# Tuning a minibinder against a bacterial histidine kinase

The starting design is a 93-residue minibinder that lays its first and third helices against a histidine kinase from Pseudooceanicola atlanticus. The target sequence may cover just one domain of that protein.

Target: MLCEDEAIVAMDLQFMLEDLGYDVIGPFADMKSAKAALNDTMPDIAVLDVNLRDGHVFPLADMLMDKGVRLIFHSGHVDGPEINRRYPDAETCMKPIDPARLKTVLPATPA

Starting binder: SRAFGENIFNRTKAAREHPDGADKEYERIIQDLEDYIPYLEGKLDYLIRTGADPKEIYRTASLLIVLRQVLYYVKKGLRDNKRAIRLGLVHNN

Co-folded model of the target and the binder:
């Protein structure tokens, strides 16, 4: 699952993920549309921006974590300590992300 | 700038969803990116030289990185679409 509110950044991330062999659910600019998609499909991994159009992503991140979804945050510098406190097992990538960094934080290549 | 990015997103998404005759649209998208990137490079240089707000410098630099990566992937998309046309999987316009 990919959540990012800036369209060009979302497209860049979608391209990187697809090039690494992942199927992308999204991109979603808001939590409402992302939550609606969970009624149909549960992702293995969520790549989340901290700030979406309808607020901070943490309510969605909590729901996904409770469902066993692996979390990767795509965030600015100032969010790192709060993310590490809330989600100690989650990976964090600084904006802007490049393909090499994304590859290092992703789990083993999906089937 | 957000408007430009949204425009590129919508056009690229459409070209990927409707590959028949998409090569011309890919080429137009590539040209628009190749025109916009030097404009932003000039803007970034101006912002640095004039000591602008560090947040604005960071946003502009980050956008340049993203657009260069998107340009790479859109060019790859055009190459892949041209190959699909030659293999008879997609029709040329």
């Amino acid at each position: 699952m990919l959540c990012e509110d800036e369209a060009i950044v979302a497209m860049d991330l979608q391209f990187m993920l697809e090039d690494l062999g992942y199927d992308v659910i999204g991109p979603f600019a808001d939590m409402k549309s992302a939550k609606a998609a969970l009624n149909d499909t549960m992702p293995d991994i969520a790549v989340l921006d901290v700030n979406l159009r309808d607020g901070h992503v943490f309510p969605l991140a909590d729901m996904l974590m409770d469902k066993g979804v692996r979390l990767i945050f795509h965030s600015g510098h100032v969010d790192g300590p709060e993310i590490n406190r809330r989600y100690p097992d989650a990976e964090t990538c600084m904006k802007p992300i490049d393909p090499a960094r994304l590859k290092t934080v992703l789990p083993a290549t999906p089937a | 700038s957000r408007a430009f990015g949204e425009n590129i997103f919508n056009r690229t998404k459409a070209a990927r969803e409707h590959p028949d005759g998409a090569d011309k649209e890919y080429e137009r998208i590539i040209q628009d990116l190749e025109d916009y990137i030097p404009y932003l490079e000039g803007k970034l240089d101006y912002l640095i030289r004039t000591g602008a707000d560090p947040k604005e410098i960071y946003r502009t630099a980050s956008l340049l990185i993203v657009l260069r990566q998107v340009l790479y992937y859109v060019k790859k998309g055009l190459r892949d679409n041209k190959r699909a046309i030659r293999l008879g999987l997609v029709h040329n316009n």

Much of the site is a target helix that presents hydrophobic I8, M11 and F15 alongside acidic D12, E18 and D19. The binder's first helix lies along it with F9, T12 and R16, and its third helix adds V66, L67, Q69, V70 and Y73. At the edges, binder R2 and E6 pair with target D5 and R53, while binder Y58, S62 and I65 meet the target loop around P96.

Every structure and change in binding described here is computed, and none has been measured. Each mutant is built on the best design so far, and substitutions always refer to the binder.

## I8Y + R16L

In the I8Y + R16L mutant, the binder's predicted hold on the target is far weaker, and no reliable pose emerges. Binder I8 originally touches the target's own I8, and tyrosine may be too bulky there. Leucine cannot reproduce R16's salt bridge to target E18. Either change could be responsible.

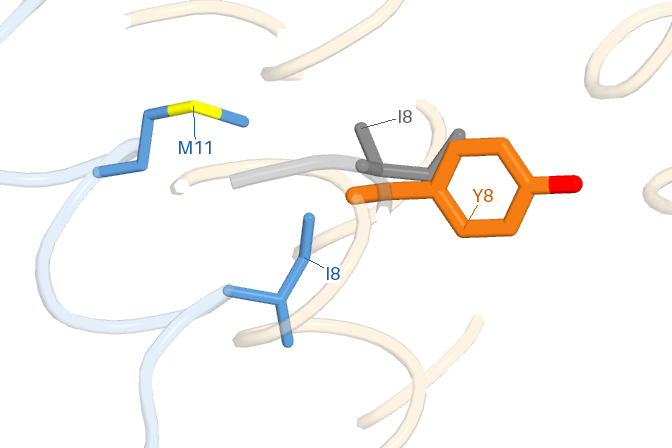
I8Y laid onto the earlier pose near target I8 and M11, with the old side chain gray, the new one orange and target residues blue. In every panel, a dashed line is a polar contact in that particular model; the text follows the consensus of the predictions, so the two can differ.

## R2S + Y73F

For R2S + Y73F, we'd expect much weaker binding than the starting design's. Serine gives up R2's salt bridge to target D5. Phenylalanine keeps the ring that lies against target F15, M16 and D19, but lacks a hydroxyl that might suit the acidic D19. With no dependable pose, the cause stays open.

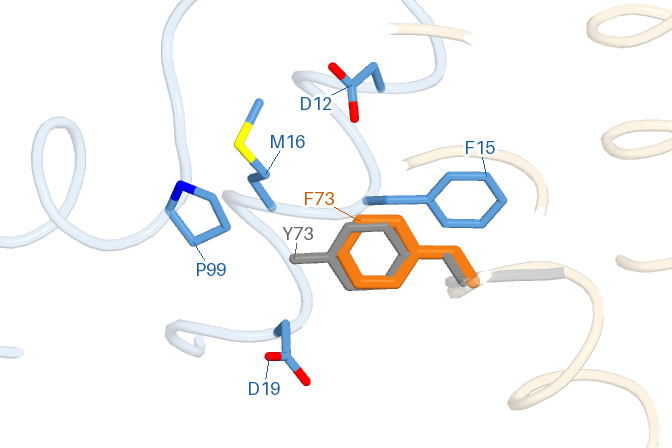
Y73F overlaid on the earlier pose, with target D12, F15, M16, D19 and P99.

## R2Q + V66L + Y73H

With R2Q + V66L + Y73H introduced, predicted affinity falls sharply and the binder's placement becomes uncertain. Position 2 loses its charge, and position 73 gets a smaller, more polar ring. V66 sits among target I8, V9 and D12, where a longer leucine might crowd the helices apart.

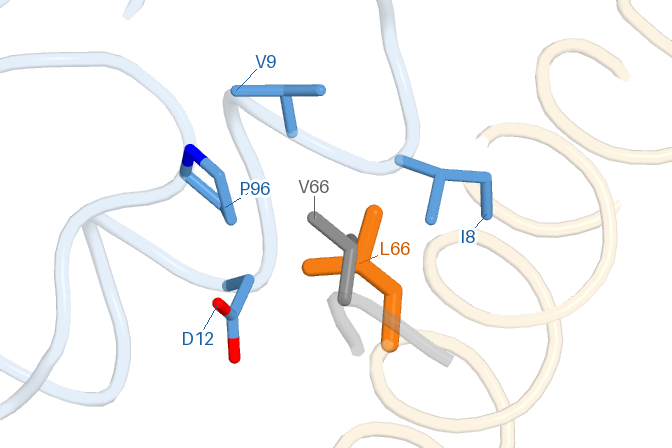
V66L beside target I8, V9, D12 and P96.

## G5M + S62P + Y73H

The computed verdict on G5M + S62P + Y73H is a large setback, with no convincing complex. Methionine adds bulk where G5 only grazes target A7 and I8. S62 rests on target P96 from within the third helix, which proline would tend to distort. Y73H returns too, again in company that obscures its effect.

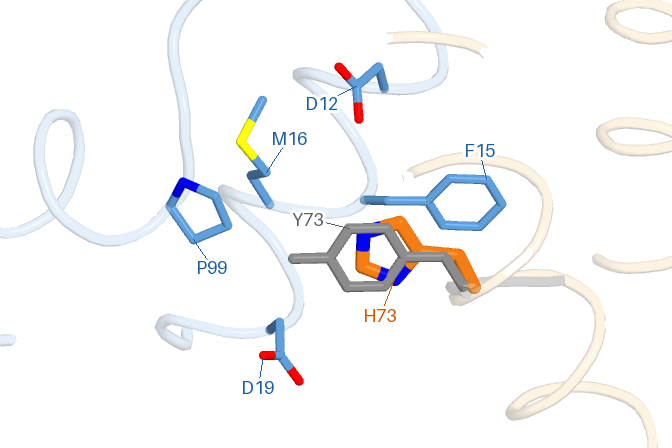
Y73H superimposed on the earlier pose, near target F15, M16 and D19.

## F9H + S62R + V70T

The F9H + S62R + V70T mutant is predicted to bind far less avidly than the starting design, and it finds no clear pose. F9 covers target A7, M11 and P27, while V70 touches target I8, M11 and D12. Making both more polar plausibly weakens this largely hydrophobic center, and arginine may not fit against target P96.

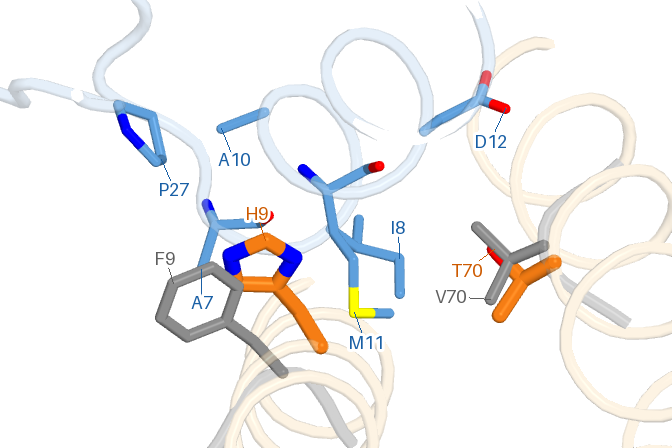
F9H and V70T placed on the earlier pose, around target A7, I8, M11, D12 and P27.

## R2I + E6L + R16A

In R2I + E6L + R16A, the modelled grip is much weaker. The substitutions remove the charged partners of target D5, R53 and E18, respectively. Losing these salt bridges together could explain why the binder has no trustworthy placement, though their separate worth is unknown.

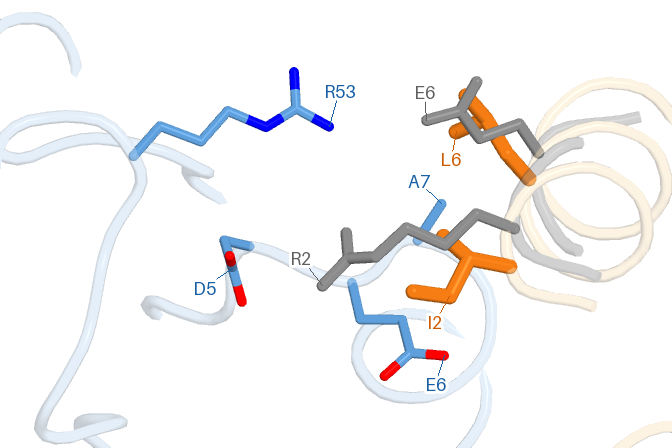
R2I and E6L laid over the earlier pose, with target D5, E6, A7 and R53.

## G5S + K76D

For G5S + K76D, we'd expect weaker binding than the starting design's. Serine makes firmer contact with target I8 than glycine does. K76 only skims target D19, and its replacement makes no lasting contact. Putting an acid near another acid is a plausible cost, but the two substitutions aren't separated.

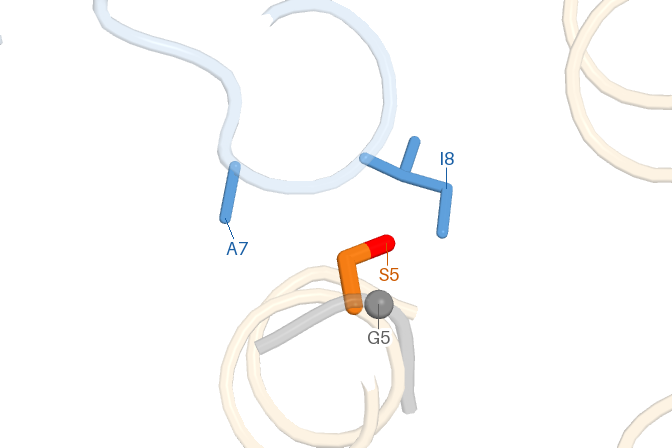
G5S next to target A7 and I8.

## L67F

With L67F introduced, predicted affinity rises, and this mutant becomes the best design so far. Both side chains rest on target I8, but the broader ring may cover it more fully. A salt bridge also appears between binder R59 and target E6, so some of the benefit could be indirect.

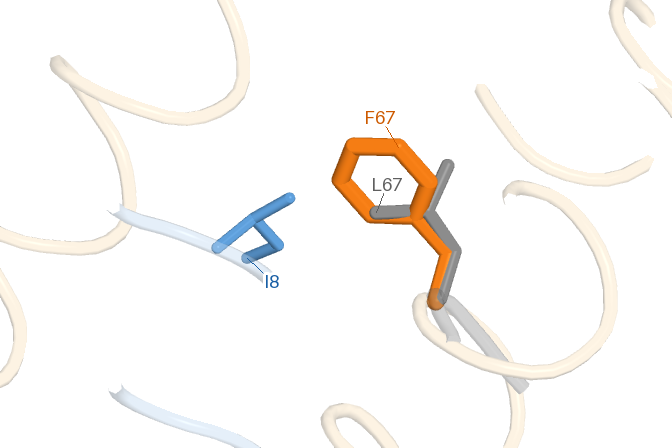
L67F against target I8.

## Q69R + K76R

The prediction for Q69R + K76R is an improvement on the L67F design, and both are carried forward. Where Q69 hydrogen-bonds to target D12, R69 packs against it, forms a salt bridge and hydrogen-bonds to the backbone of target I97. R76 turns a glancing contact with target D19 into a salt bridge.

Arginine's reach and positive charge appear to suit this acidic face, though the credit can't be divided. The gain comes despite binder T12, V66 and Y73 losing contact with target F15, V9 and M16, respectively.

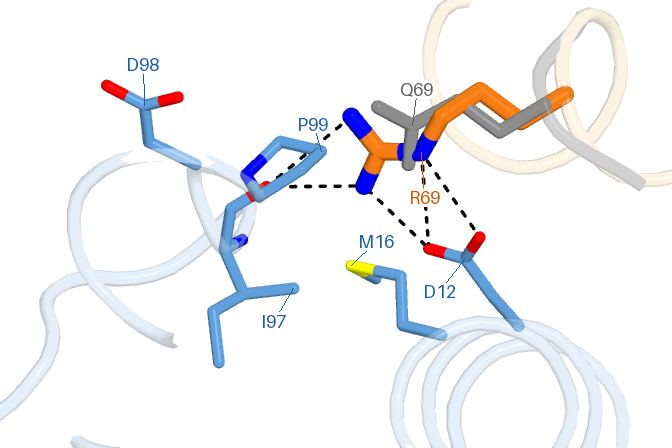
Q69R among target D12, M16, I97, D98 and P99.

## R2S + F9Y + V66N

The R2S + F9Y + V66N mutant is predicted to bind more avidly than the best design so far, and takes its place. S2 trades the salt bridge to target D5 for a backbone hydrogen bond to target E6. Y9 keeps phenylalanine's contacts with target A7, M11 and P27. Where V66 packs against target I8 and D12, N66 touches target V9 and hydrogen-bonds to D12.

A polar partner for D12 is an appealing explanation, but none of the three is tested alone. R2S also appears in the much poorer R2S + Y73F mutant, so that result shouldn't be pinned on the serine.

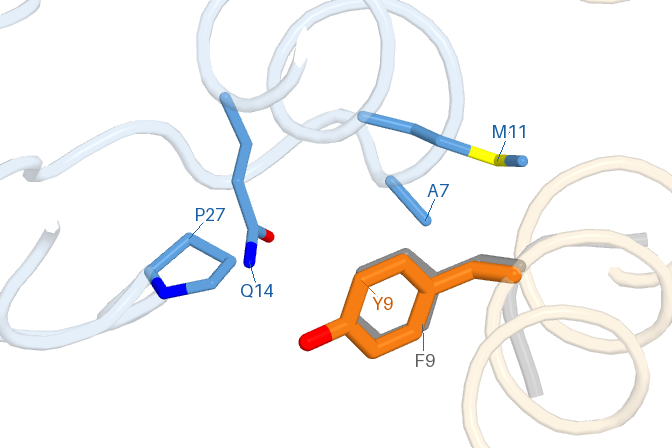
F9Y with target A7, M11, Q14 and P27.

## R16P + L63E + N66Q

In R16P + L63E + N66Q, the computed hold is far weaker than in the best design so far. Proline loses R16's contacts with target F15 and E18, and may disturb the first helix. L63 only brushes target E6, I8 and V9, and glutamate makes no stable contact. Q66 touches target V9 and D12 but lacks asparagine's hydrogen bond.

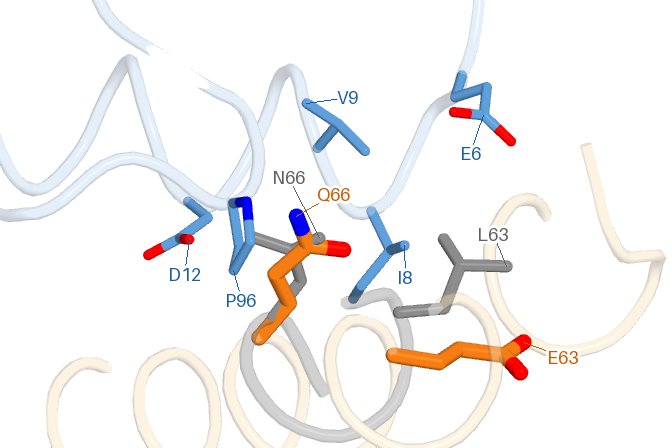
N66Q and L63E near target E6, I8, V9, D12 and P96.

## S1L + Y9F + N66Q

For S1L + Y9F + N66Q, we'd expect binding to fall far short of the best design so far. Leucine abandons S1's contact with target E6 and hydrogen bond to target R53. F9 keeps target M11 and P27 but loses A7. Elsewhere, binder Y58 gains contact with target K95, and binder V70 leaves target I8.

Q66 now reaches target P96 as well as V9 and D12, yet again misses the hydrogen bond. That suggests asparagine's shorter length fits better, although both glutamine mutants carry other changes.

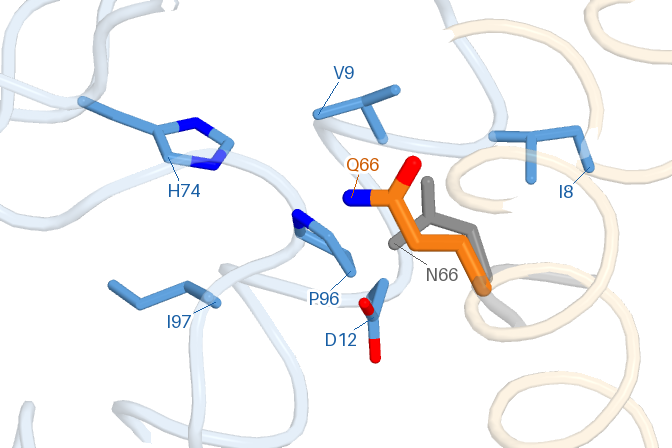
N66Q surrounded by target I8, V9, D12 and P96.

## S2I + R16K

With S2I + R16K introduced, modelled affinity drops below that of the best design so far. I2 hardly meets target E6, and the backbone hydrogen bond is gone. K16 preserves the salt bridge to target E18 but no longer lies against target F15. Charge may therefore be only part of arginine's job, though S2I could equally explain the decline.

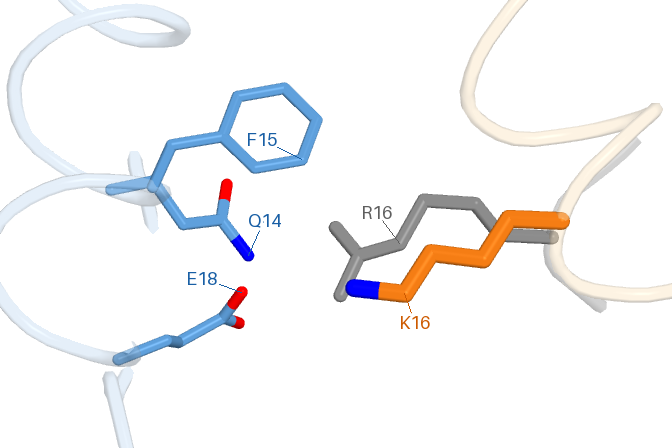
R16K alongside target Q14, F15 and E18.

## G5K + Y9R

Relative to the best design so far, G5K + Y9R is a large predicted setback, with no credible pose. Lysine puts a long, charged chain where glycine sits close to target A7 and I8. Arginine replaces the ring covering target A7, M11 and P27. The target is acidic, but this nonpolar patch probably offers little to a positive charge.

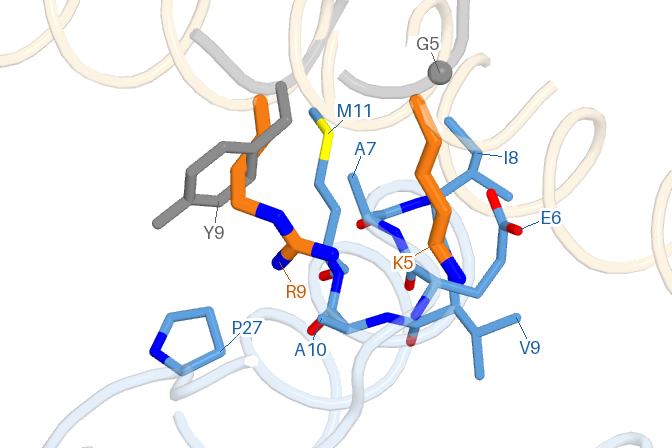
Y9R and G5K overlaid on the earlier pose, around target A7, I8, M11 and P27.

## I65L + V70T

The I65L + V70T mutant is expected to bind less avidly than the best design so far. L65 keeps isoleucine's contact with target P96, which binder Y58 now touches too. T70 retains target I8 and M11 but loses D12. Threonine has nearly valine's shape, so a hydroxyl in hydrophobic surroundings may be the cost, although I65L could contribute.

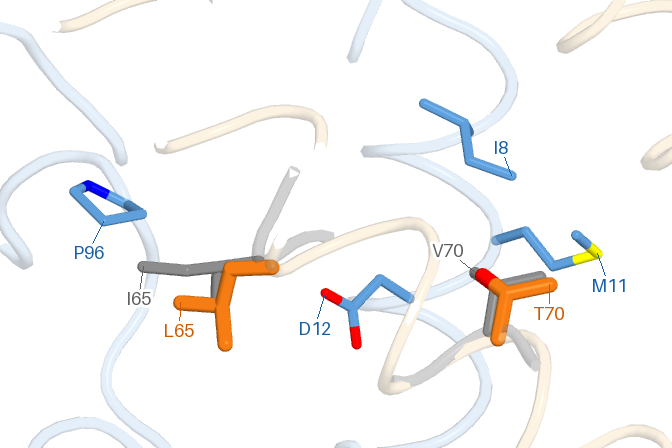
V70T and I65L with target I8, M11, D12 and P96.

## R69E

In R69E, the predicted hold is far weaker than in the best design so far. Glutamate still lies against target D12, but the salt bridge becomes a close pairing of negative charges, and the hydrogen bond to target I97's backbone disappears. As a lone substitution, it shows that position 69 matters, most likely through its charge and ability to donate hydrogen bonds.

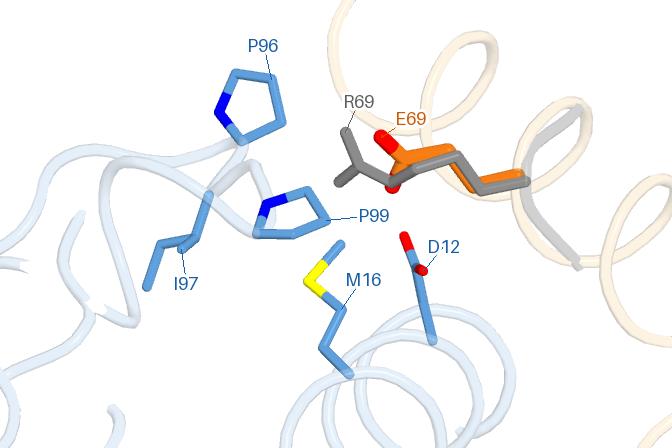
R69E facing target D12, M16, P96, I97 and P99.

## F67M

For F67M, we'd expect binding on par with the best design so far, which is retained. Methionine rests on target I8 just as phenylalanine does. Binder L63 and N66 gain packing against target I8 and D12, while binder E6 and V70 lose it against target A7 and I8, respectively. An aromatic ring seems unnecessary here, although the contacts don't reveal why leucine fares worse than phenylalanine.

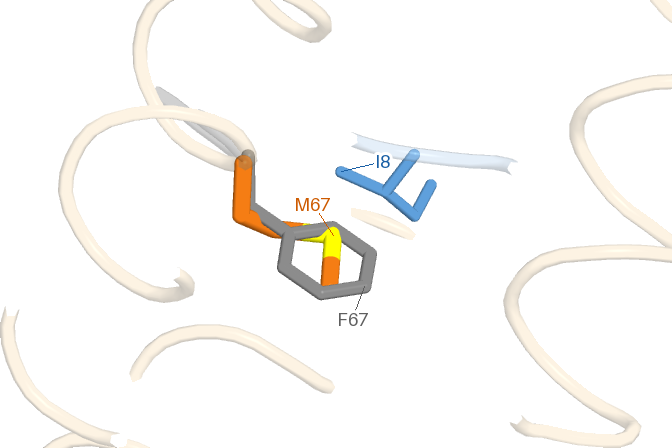
F67M beside target I8.

## What this target wants from a binder

The best design overall carries R2S + F9Y + V66N + L67F + Q69R + K76R. It is predicted to bind far better than the starting design, with a confidently modelled interface.

Final binder: SSAFGENIYNRTKAAREHPDGADKEYERIIQDLEDYIPYLEGKLDYLIRTGADPKEIYRTASLLINFRRVLYYVKRGLRDNKRAIRLGLVHNN

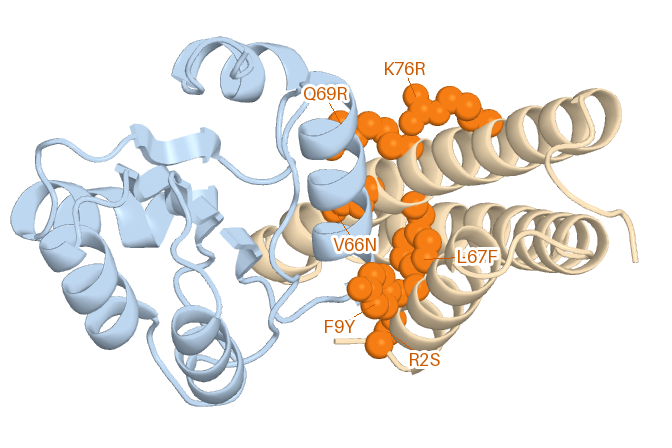
The final complex, with the target pale blue, the binder pale orange and side chains that differ from the start as orange spheres.

The predictions favor hydrophobic cover for target A7, I8, M11 and P27: an aromatic ring at binder position 9, phenylalanine or methionine at 67, and valine at 70. The best design also keeps binder Y73 on target F15, and S62 and I65 on target P96.

Around that center, they favor partners for the target's acids. Binder R69 and N66 meet target D12, binder R76 meets D19, and binder R16 meets E18 while also covering F15. At the edge, binder S1 and E6 engage target R53. The evidence is clearest for positions 67 and 69, the only ones changed alone.

Above all, the predictions argue against an acid facing target D12. More tentatively, since these substitutions came in groups, they discourage an acid near target D19, histidine or arginine at binder position 9, threonine at 70, glutamine at 66, bulk at 5, and proline within either contacting helix.